A leucine on one of the target's helices presses into the framework and CDR2 of the starting nanobody, near the middle of the binding site. The target is a PadR family transcriptional regulator from Actinoplanes, or possibly one domain of it.

Target sequence: MPEPTLLILTALSAQPLHGYGIVQSVLLLSGGEVKLRPGLLFGALDRLDQQGLIAVDREDEVGGRVRRYYRLSDRGAAVLAAQPRPRATVAVRPSLAGGAA

Starting nanobody: EVQLVESGGGLVQPGGSLRLSCAASGGTSSTSVWGWFRQAPGKEREFVAAIFWNIGYTAYADSVKGRFTISADNSKNTAYLQMNSLKPEDTAVYYCAKRNSEGLLDWGQGTLVTVSS

Structure prediction before any mutation:
Amino acid sequence: MPEPTLLILTALSAQPLHGYGIVQSVLLLSGGEVKLRPGLLFGALDRLDQQGLIAVDREDEVGGRVRRYYRLSDRGAAVLAAQPRPRATVAVRPSLAGGAA
Amino acid sequence: EVQLVESGGGLVQPGGSLRLSCAASGGTSSTSVWGWFRQAPGKEREFVAAIFWNIGYTAYADSVKGRFTISADNSKNTAYLQMNSLKPEDTAVYYCAKRNSEGLLDWGQGTLVTVSS
Repeated sequence: MPEPTLLILTALSAQPLHGYGIVQSVLLLSGGEVKLRPGLLFGALDRLDQQGLIAVDREDEVGGRVRRYYRLSDRGAAVLAAQPRPRATVAVRPSLAGGAA
Repeated sequence: EVQLVESGGGLVQPGGSLRLSCAASGGTSSTSVWGWFRQAPGKEREFVAAIFWNIGYTAYADSVKGRFTISADNSKNTAYLQMNSLKPEDTAVYYCAKRNSEGLLDWGQGTLVTVSS
């Protein structure tokens, strides 16, 4: 059973995301089962940031509003890699052998 | 913003198979996250399947596990949904979704799948 924290870290392992993008990713990663409410999301992000598992990646101005993106930290990636993959299914990857440098 | 066009819907008997396709155009997005959703008459849209290409991850709704398979060919900017062992309860409009550069989902217009004797 994936905990919301692990789903958030997994979402950010794919790319930096702003809050709504994290909510959408958590929904997708959980097979439609987990819908994070905004209050729970931002509380979790604050705690993960304080623990050094995520960090602010950047802030953009879109339509006069600031949009904060979060990224997975090196420590966060290590914590995620130490976990069994809760709902992972092997995806088809016809491209290169997955080797980012 | 990405334009998504679904195809492959139609009428099929219970136990049959269909393969849906979703071609994206204008997609210069750095992400390869695709999803399929469906909406039956009188019901809310529900998640069906997703693929997170760059991390090798797929997810399915419990109602379709073992019967449906999502895949993608990023070189063709296309996603697929192979639907086997179709049941009348699978009747719905199926929507493709793809994550854009802002981390939000863009949606297709949908393709109708009808499973009926």

All structures here are computed models, and all binding outcomes are predictions drawn from them, not measurements. Residues are numbered sequentially along each chain, with no antibody numbering scheme.

That leucine is target L28, met by binder F37, F47, A50 and F52. The binder's CDR2 also reaches target A14, L29 and a loop near the end of the chain, while CDR3 lies along target Q15 to S25 and reaches R67. Each round mutates the current lead, initially the starting nanobody, and is judged against it.

## Round 1

Problem: Does the variant with R99F and L104D, both in CDR3, hold on to the target more tightly?

Solution: Seemingly yes, by prediction, and it becomes the current lead. Binder R99 hydrogen-bonds to target Q15 and S25; F99 gives up those bonds and lays its ring against L17, Q24, S25 and L28. Binder L104 merely rests against target H18 and Y20, whereas D104 hydrogen-bonds to H18 and forms a salt bridge with R67. The CDR3 backbone also gains hydrogen bonds to target Q15, H18 and Y69. Both mutations look chemically apt, but this round cannot divide the credit.

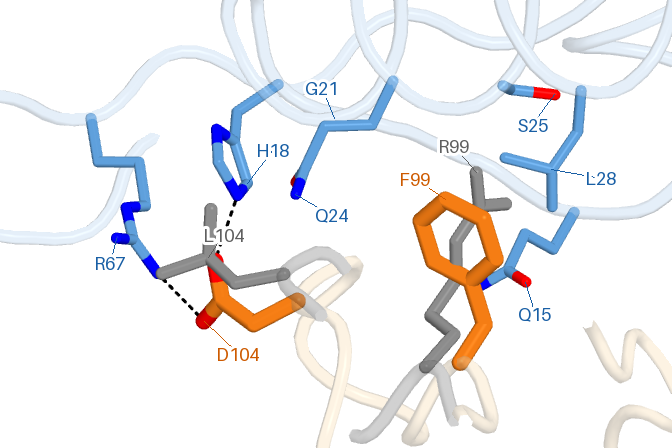
R99F and L104D near target Q15, H18, Q24, S25, L28 and R67, with old side chains gray, new ones orange and target residues blue. Here and below, any dashes link polar atoms that lie close in one sampled model; the text counts only contacts that most of the models share.

## Round 2

Problem: Do S101D and E102Y, in CDR3, reduce binding to the target?

Solution: No, predicted binding holds, and the lead stays. Binder position 101 only grazes the target as either residue. Y102 loses E102's side-chain hydrogen bond to target Y69 but removes a negative charge near D60, so the effects may cancel. The backbone bonds to target H18 and Y69 survive.

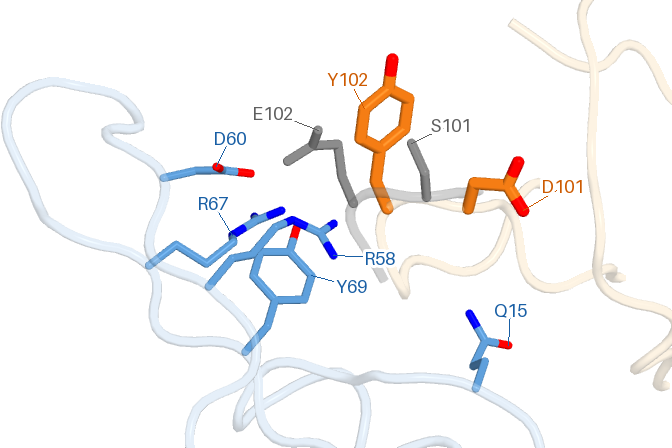
S101D and E102Y near target Q15, R58, D60, R67 and Y69.

## Round 3

Problem: With N100G and D104I in CDR3, does the binder become less sticky toward the target?

Solution: Yes, it is predicted to be less sticky. Binder N100's backbone bond to target Q15 disappears with glycine. I104 touches target H18 but can neither hydrogen-bond to it nor pair with R67, and binder G103 loses its backbone bond to H18. Either mutation could be responsible.

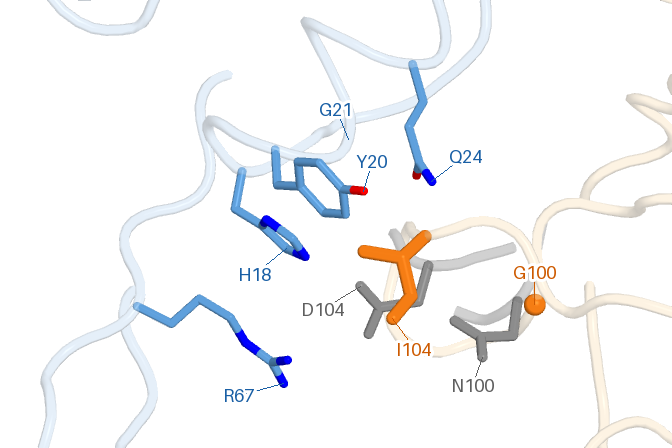
N100G and D104I near target H18, Y20, Q24 and R67.

## Round 4

Problem: Does the F99H variant bind the target more tightly than the current lead?

Solution: No; predicted binding is much weaker. Binder F99 covers target L17, Q24, S25 and L28, while H99 reaches only G21. The smaller, more polar ring probably fills this patch of helix poorly.

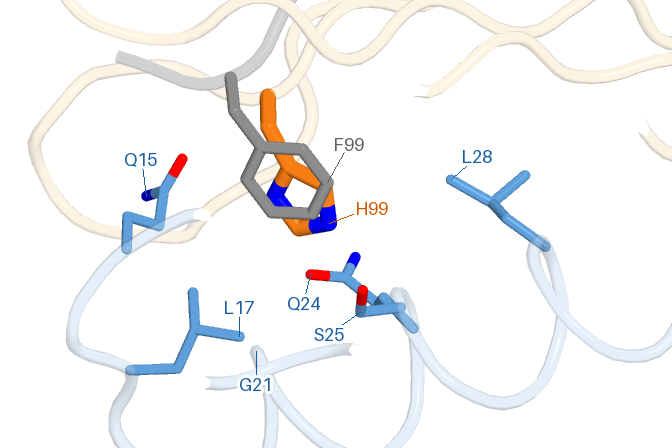
F99H near target L17, G21, Q24, S25 and L28.

## Round 5

Problem: Would dropping the CDR2 variant with F52N and T58L from the panel mean missing a better binder?

Solution: No; predicted binding declines sharply. The model cannot place this variant reliably, so its contacts are unknown. In the lead, binder F52 sits against target L28 and L29, and T58 hydrogen-bonds to the backbone of T89. Asparagine is a poor partner for leucines, and leucine has no hydroxyl for that bond, but neither effect is isolated.

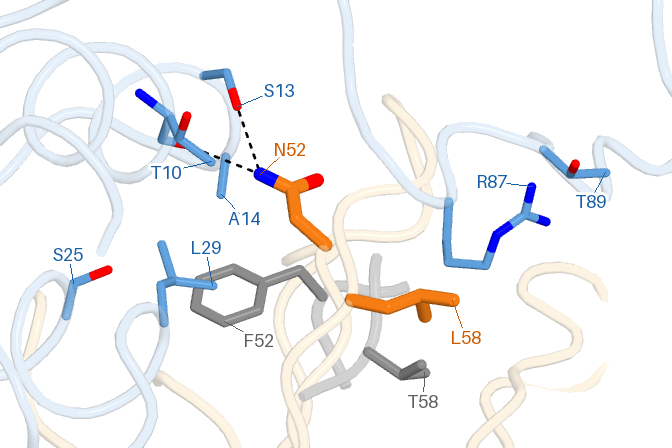
F52N and T58L near target A14, S25, L29 and T89.

## Round 6

Problem: Does Y57I, in CDR2, give a firmer hold on the target?

Solution: Seemingly yes; the modelled grip tightens, and Y57I joins the current lead. Binder Y57 hydrogen-bonds to the backbone of target L29 and touches L29, P86 and A88. I57 keeps only a nonpolar contact with L29. Isoleucine suits a leucine neighbor, but the contacts do not explain why touching less is favored.

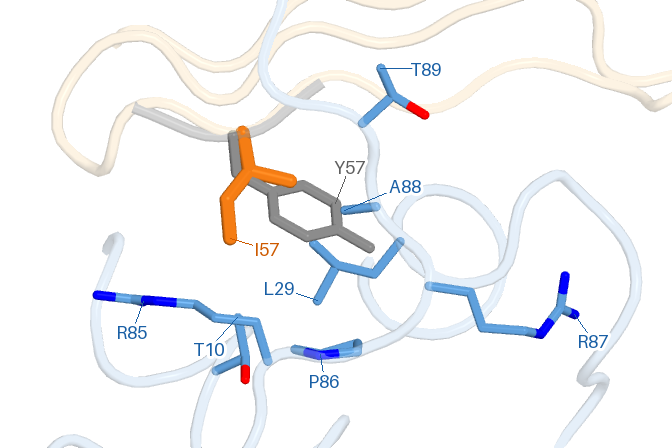
Y57I near target L29, P86, A88 and T89.

## Round 7

Problem: Do V33A in CDR1 and D104E in CDR3 reduce binding?

Solution: Yes, predicted binding falls greatly. Binder V33 brushes target A14, Q15 and L28, while A33 has no lasting contact. E104 keeps the salt bridge with target R67 but touches H18 without hydrogen-bonding to it. The pose shifts, and CDR2 loses contacts with target T89 and V92. Preserving the charge does not rescue this pair, though V33A may share the blame.

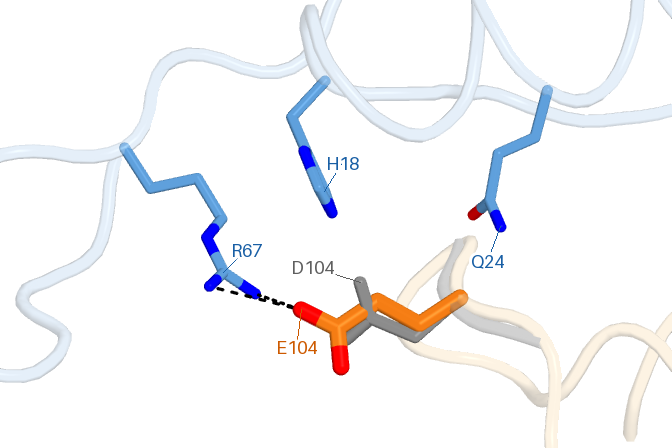
D104E near target H18, Q24 and R67.

## Round 8

Problem: With F99W, does the binder become less sticky toward the target?

Solution: Yes, far less sticky in the prediction. W99 meets the same target residues as F99 in the current lead: L17, G21, Q24 and S25. Elsewhere, binder N100 loses its bond to target Q15, T58 its bond to T89, and W53 its contact with V92. The larger ring may unsettle the surrounding fit, although its own contacts do not explain the drop.

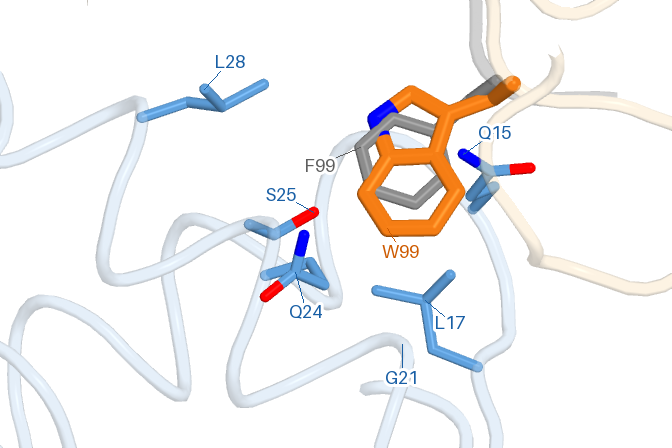
F99W near target Q15, L17, G21, Q24 and S25.

## Round 9

Problem: Does the S101G variant bind more tightly than the current lead?

Solution: No, predicted binding is essentially unchanged, so the lead keeps S101. Serine and glycine both only skim target R58, suggesting that this side chain contributes little. The binder's W53 and T58 contacts lost in round 8 also lapse here, so those losses alone probably do not account for that decline.

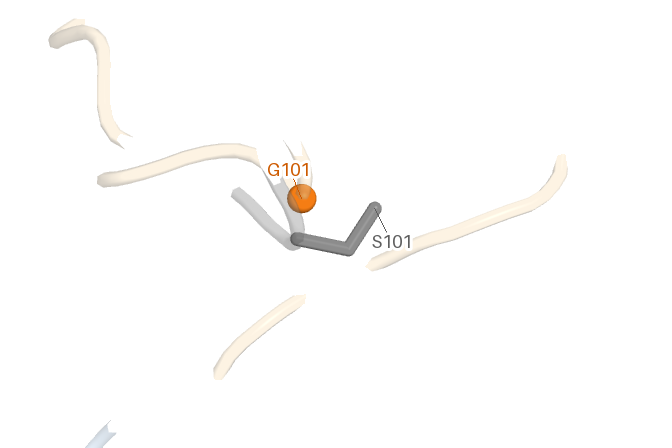
S101G, with no target residue close enough to be drawn.

## Round 10

Problem: Would leaving out the CDR2 variant with F52V and N54I mean passing over a better binder?

Solution: No; it is expected to bind far more weakly. No dependable binding arrangement emerges. Valine has less reach than binder F52 toward target L28 and L29, and isoleucine cannot reproduce N54's side-chain hydrogen bond to the backbone of A14. Either loss could matter.

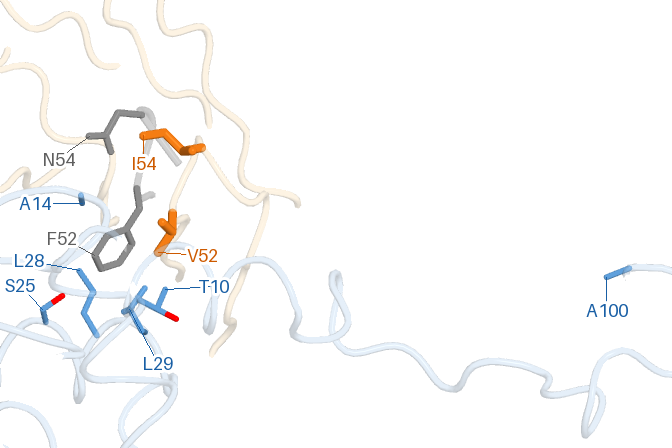
F52V and N54I near target A14, S25, L28 and L29.

## Round 11

Problem: Does the variant with A50P in CDR2 and F99N in CDR3 hold the target more tightly?

Solution: Seemingly not; its predicted grip loosens greatly. Its position on the target is uncertain. Proline could distort the backbone where binder A50 touches target L28, while asparagine lacks the broad face that F99 presents to L17, G21, Q24 and S25. Their effects cannot be separated.

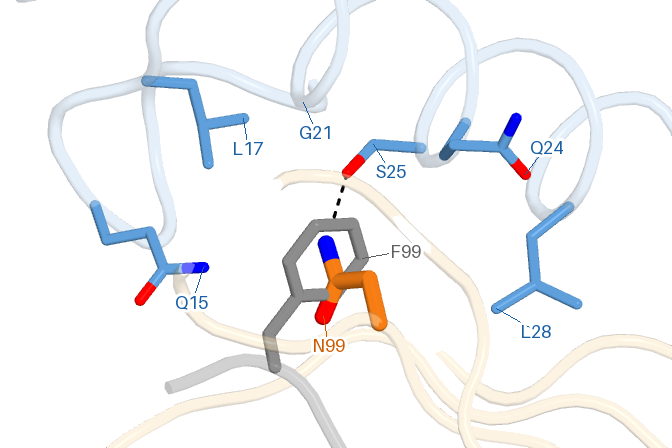
F99N near target L17, G21, Q24 and S25.

## Round 12

Problem: Do I57Y and F99M together reduce binding?

Solution: Yes, they reduce it in the model. Binder Y57 regains its contacts with target L29, P86 and A88, but round 6 already favored isoleucine. M99 touches target Q15 and S25, giving up L17, G21 and Q24. CDR3 also loses backbone bonds to target H18 and Y69, despite a new salt bridge from binder E102 to target R58. Methionine may brace the loop less well than a ring, but the reversion could explain the decline too.

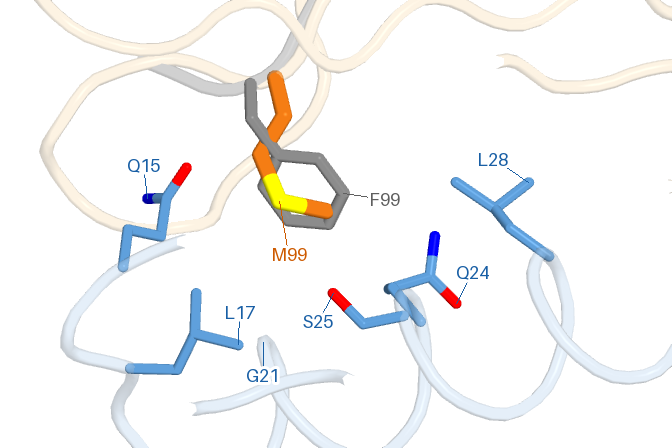
F99M near target Q15, L17, G21, Q24 and S25.

## Round 13

Problem: With T58Y in CDR2, does the binder become less sticky?

Solution: No, it is predicted to be about equally sticky, and the lead is unchanged. Binder T58 hydrogen-bonds to the backbone of target T89 and touches A91; Y58 only brushes A88, T89 and V90. Those bonds appear dispensable here, which makes F52N the likelier cause in round 5.

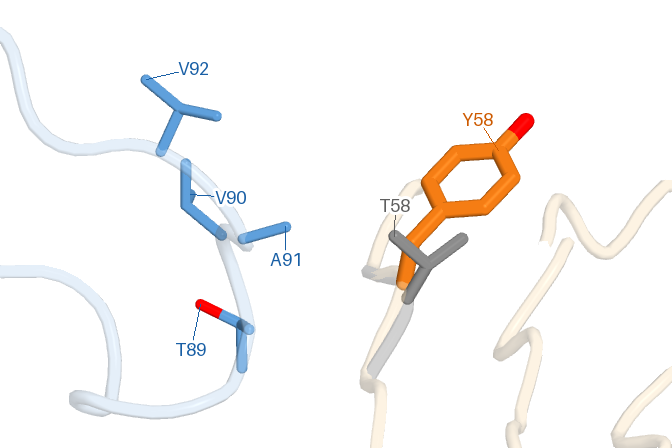
T58Y near target T89, V90, A91 and V92.

## Round 14

Problem: Does the D104Q variant bind more tightly than the current lead?

Solution: No; computed binding is weaker. Neutral Q104 lies against target H18 but loses both the hydrogen bond to it and the salt bridge with R67. Binder G103's backbone bond to H18 goes too. This single mutation suggests that polarity alone cannot replace the short, charged aspartate.

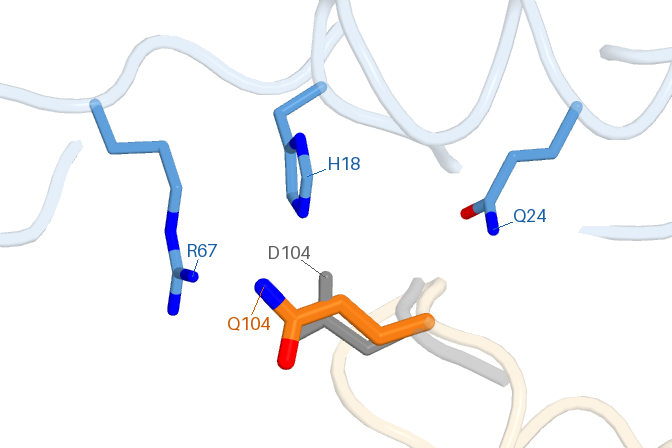
D104Q near target H18, Q24 and R67.

## Round 15

Problem: Would dropping G56W, in CDR2, from the panel mean missing a better binder?

Solution: Yes; it is predicted to bind better and enters the current lead. Binder G56 hardly reaches target V90 and V92. W56 rests against target R93, and its backbone hydrogen-bonds to that of V92. Binder T58 now pairs with the backbone of target V90, and I57 moves from L29 to T89. Tryptophan offers arginine a broad aromatic face, and the backbone bonds suggest a strand-like pairing with this target loop.

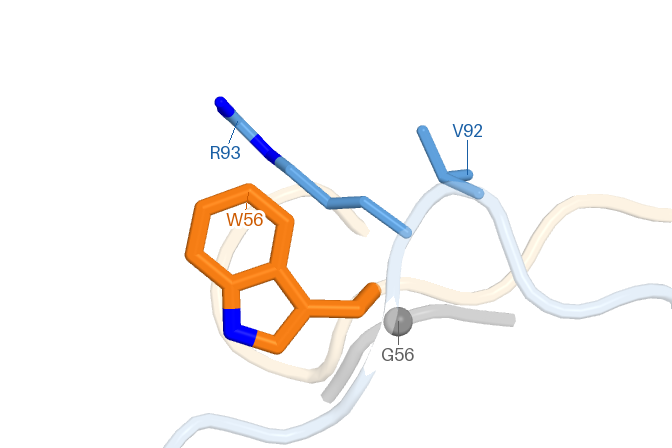
G56W near target V92 and R93.

## Round 16

Problem: Do S30T in CDR1 and N54D in CDR2 give a tighter hold on the target?

Solution: Seemingly not; the expected grip is far looser. The model settles on no reliable complex. Binder S30 has no consistent target contact, whereas N54 hydrogen-bonds to the backbone of target A14. Aspartate adds charge and lacks the amide's hydrogen-bond donor, making N54D the likelier, though unproven, cause.

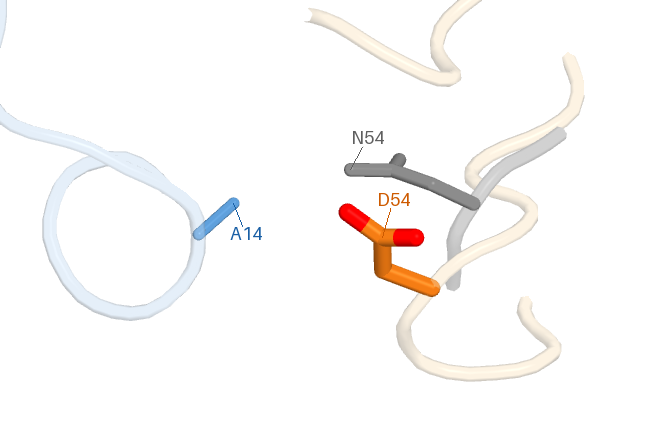
N54D near target A14.

## Round 17

Problem: Does D104G reduce binding to the target?

Solution: Yes, predicted binding is reduced. G104 only grazes target Y20. The H18 hydrogen bond and R67 salt bridge disappear, along with binder G103's bond to H18. Every replacement for D104 loses its hydrogen bond to H18, suggesting that aspartate's geometry matters as well as its charge.

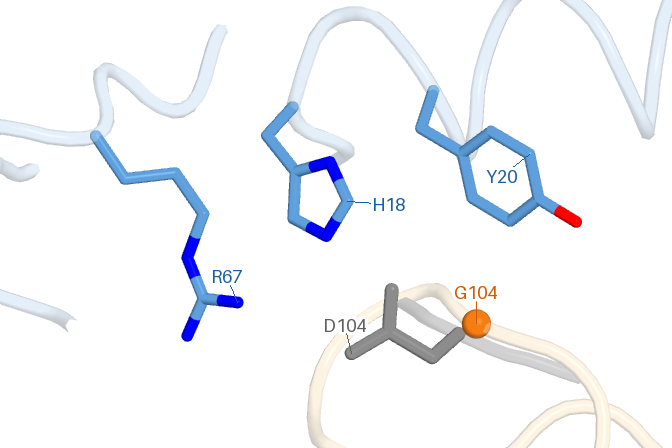
D104G near target H18, Y20 and R67.

## Round 18

Problem: With I55D in CDR2, does the binder become less sticky toward the target?

Solution: Yes, much less sticky by prediction. The variant cannot be positioned with confidence. Binder I55 nestles against target A14, and aspartate probably pays a penalty for bringing charge to that nonpolar contact.

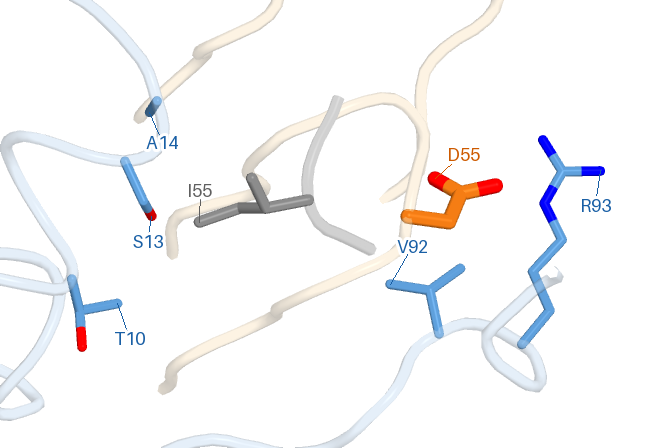
I55D laid onto the earlier design's pose, near target T10, S13, A14, V92 and R93.

## The final design

The best design overall carries R99F and L104D from round 1, Y57I from round 6 and G56W from round 15. It is predicted to bind far better than the starting nanobody, with a confidently modelled interface.

Final sequence: EVQLVESGGGLVQPGGSLRLSCAASGGTSSTSVWGWFRQAPGKEREFVAAIFWNIWITAYADSVKGRFTISADNSKNTAYLQMNSLKPEDTAVYYCAKFNSEGDLDWGQGTLVTVSS

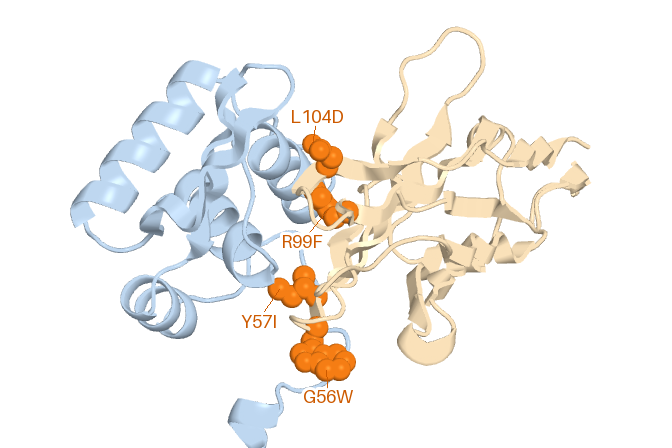
The whole final complex, with the target pale blue, the binder pale orange and side chains that differ from the start as orange spheres.

## What this target wants

The predictions favor a nonpolar cradle for target L28 and L29, supplied by binder F37, F47, A50, F52 and A59. At target A14, they favor hydrophobic I55 beside the hydrogen-bonding amide of N54. The target loop from T89 to R93 suits backbone pairing with CDR2, with tryptophan at binder position 56 and isoleucine at 57.

In CDR3, the predictions favor phenylalanine at 99 against target L17, Q24 and S25, and aspartate at 104 to engage both H18 and R67. Binder positions 101 and 102 appear tolerant, as does 58 when tested before W56 is added.

They disfavor histidine or tryptophan at binder position 99, neutral replacements at 104 and a negative charge at 55. Shrinking F52, replacing N54 and lengthening D104 to glutamate also look risky, although those changes appear only alongside other mutations.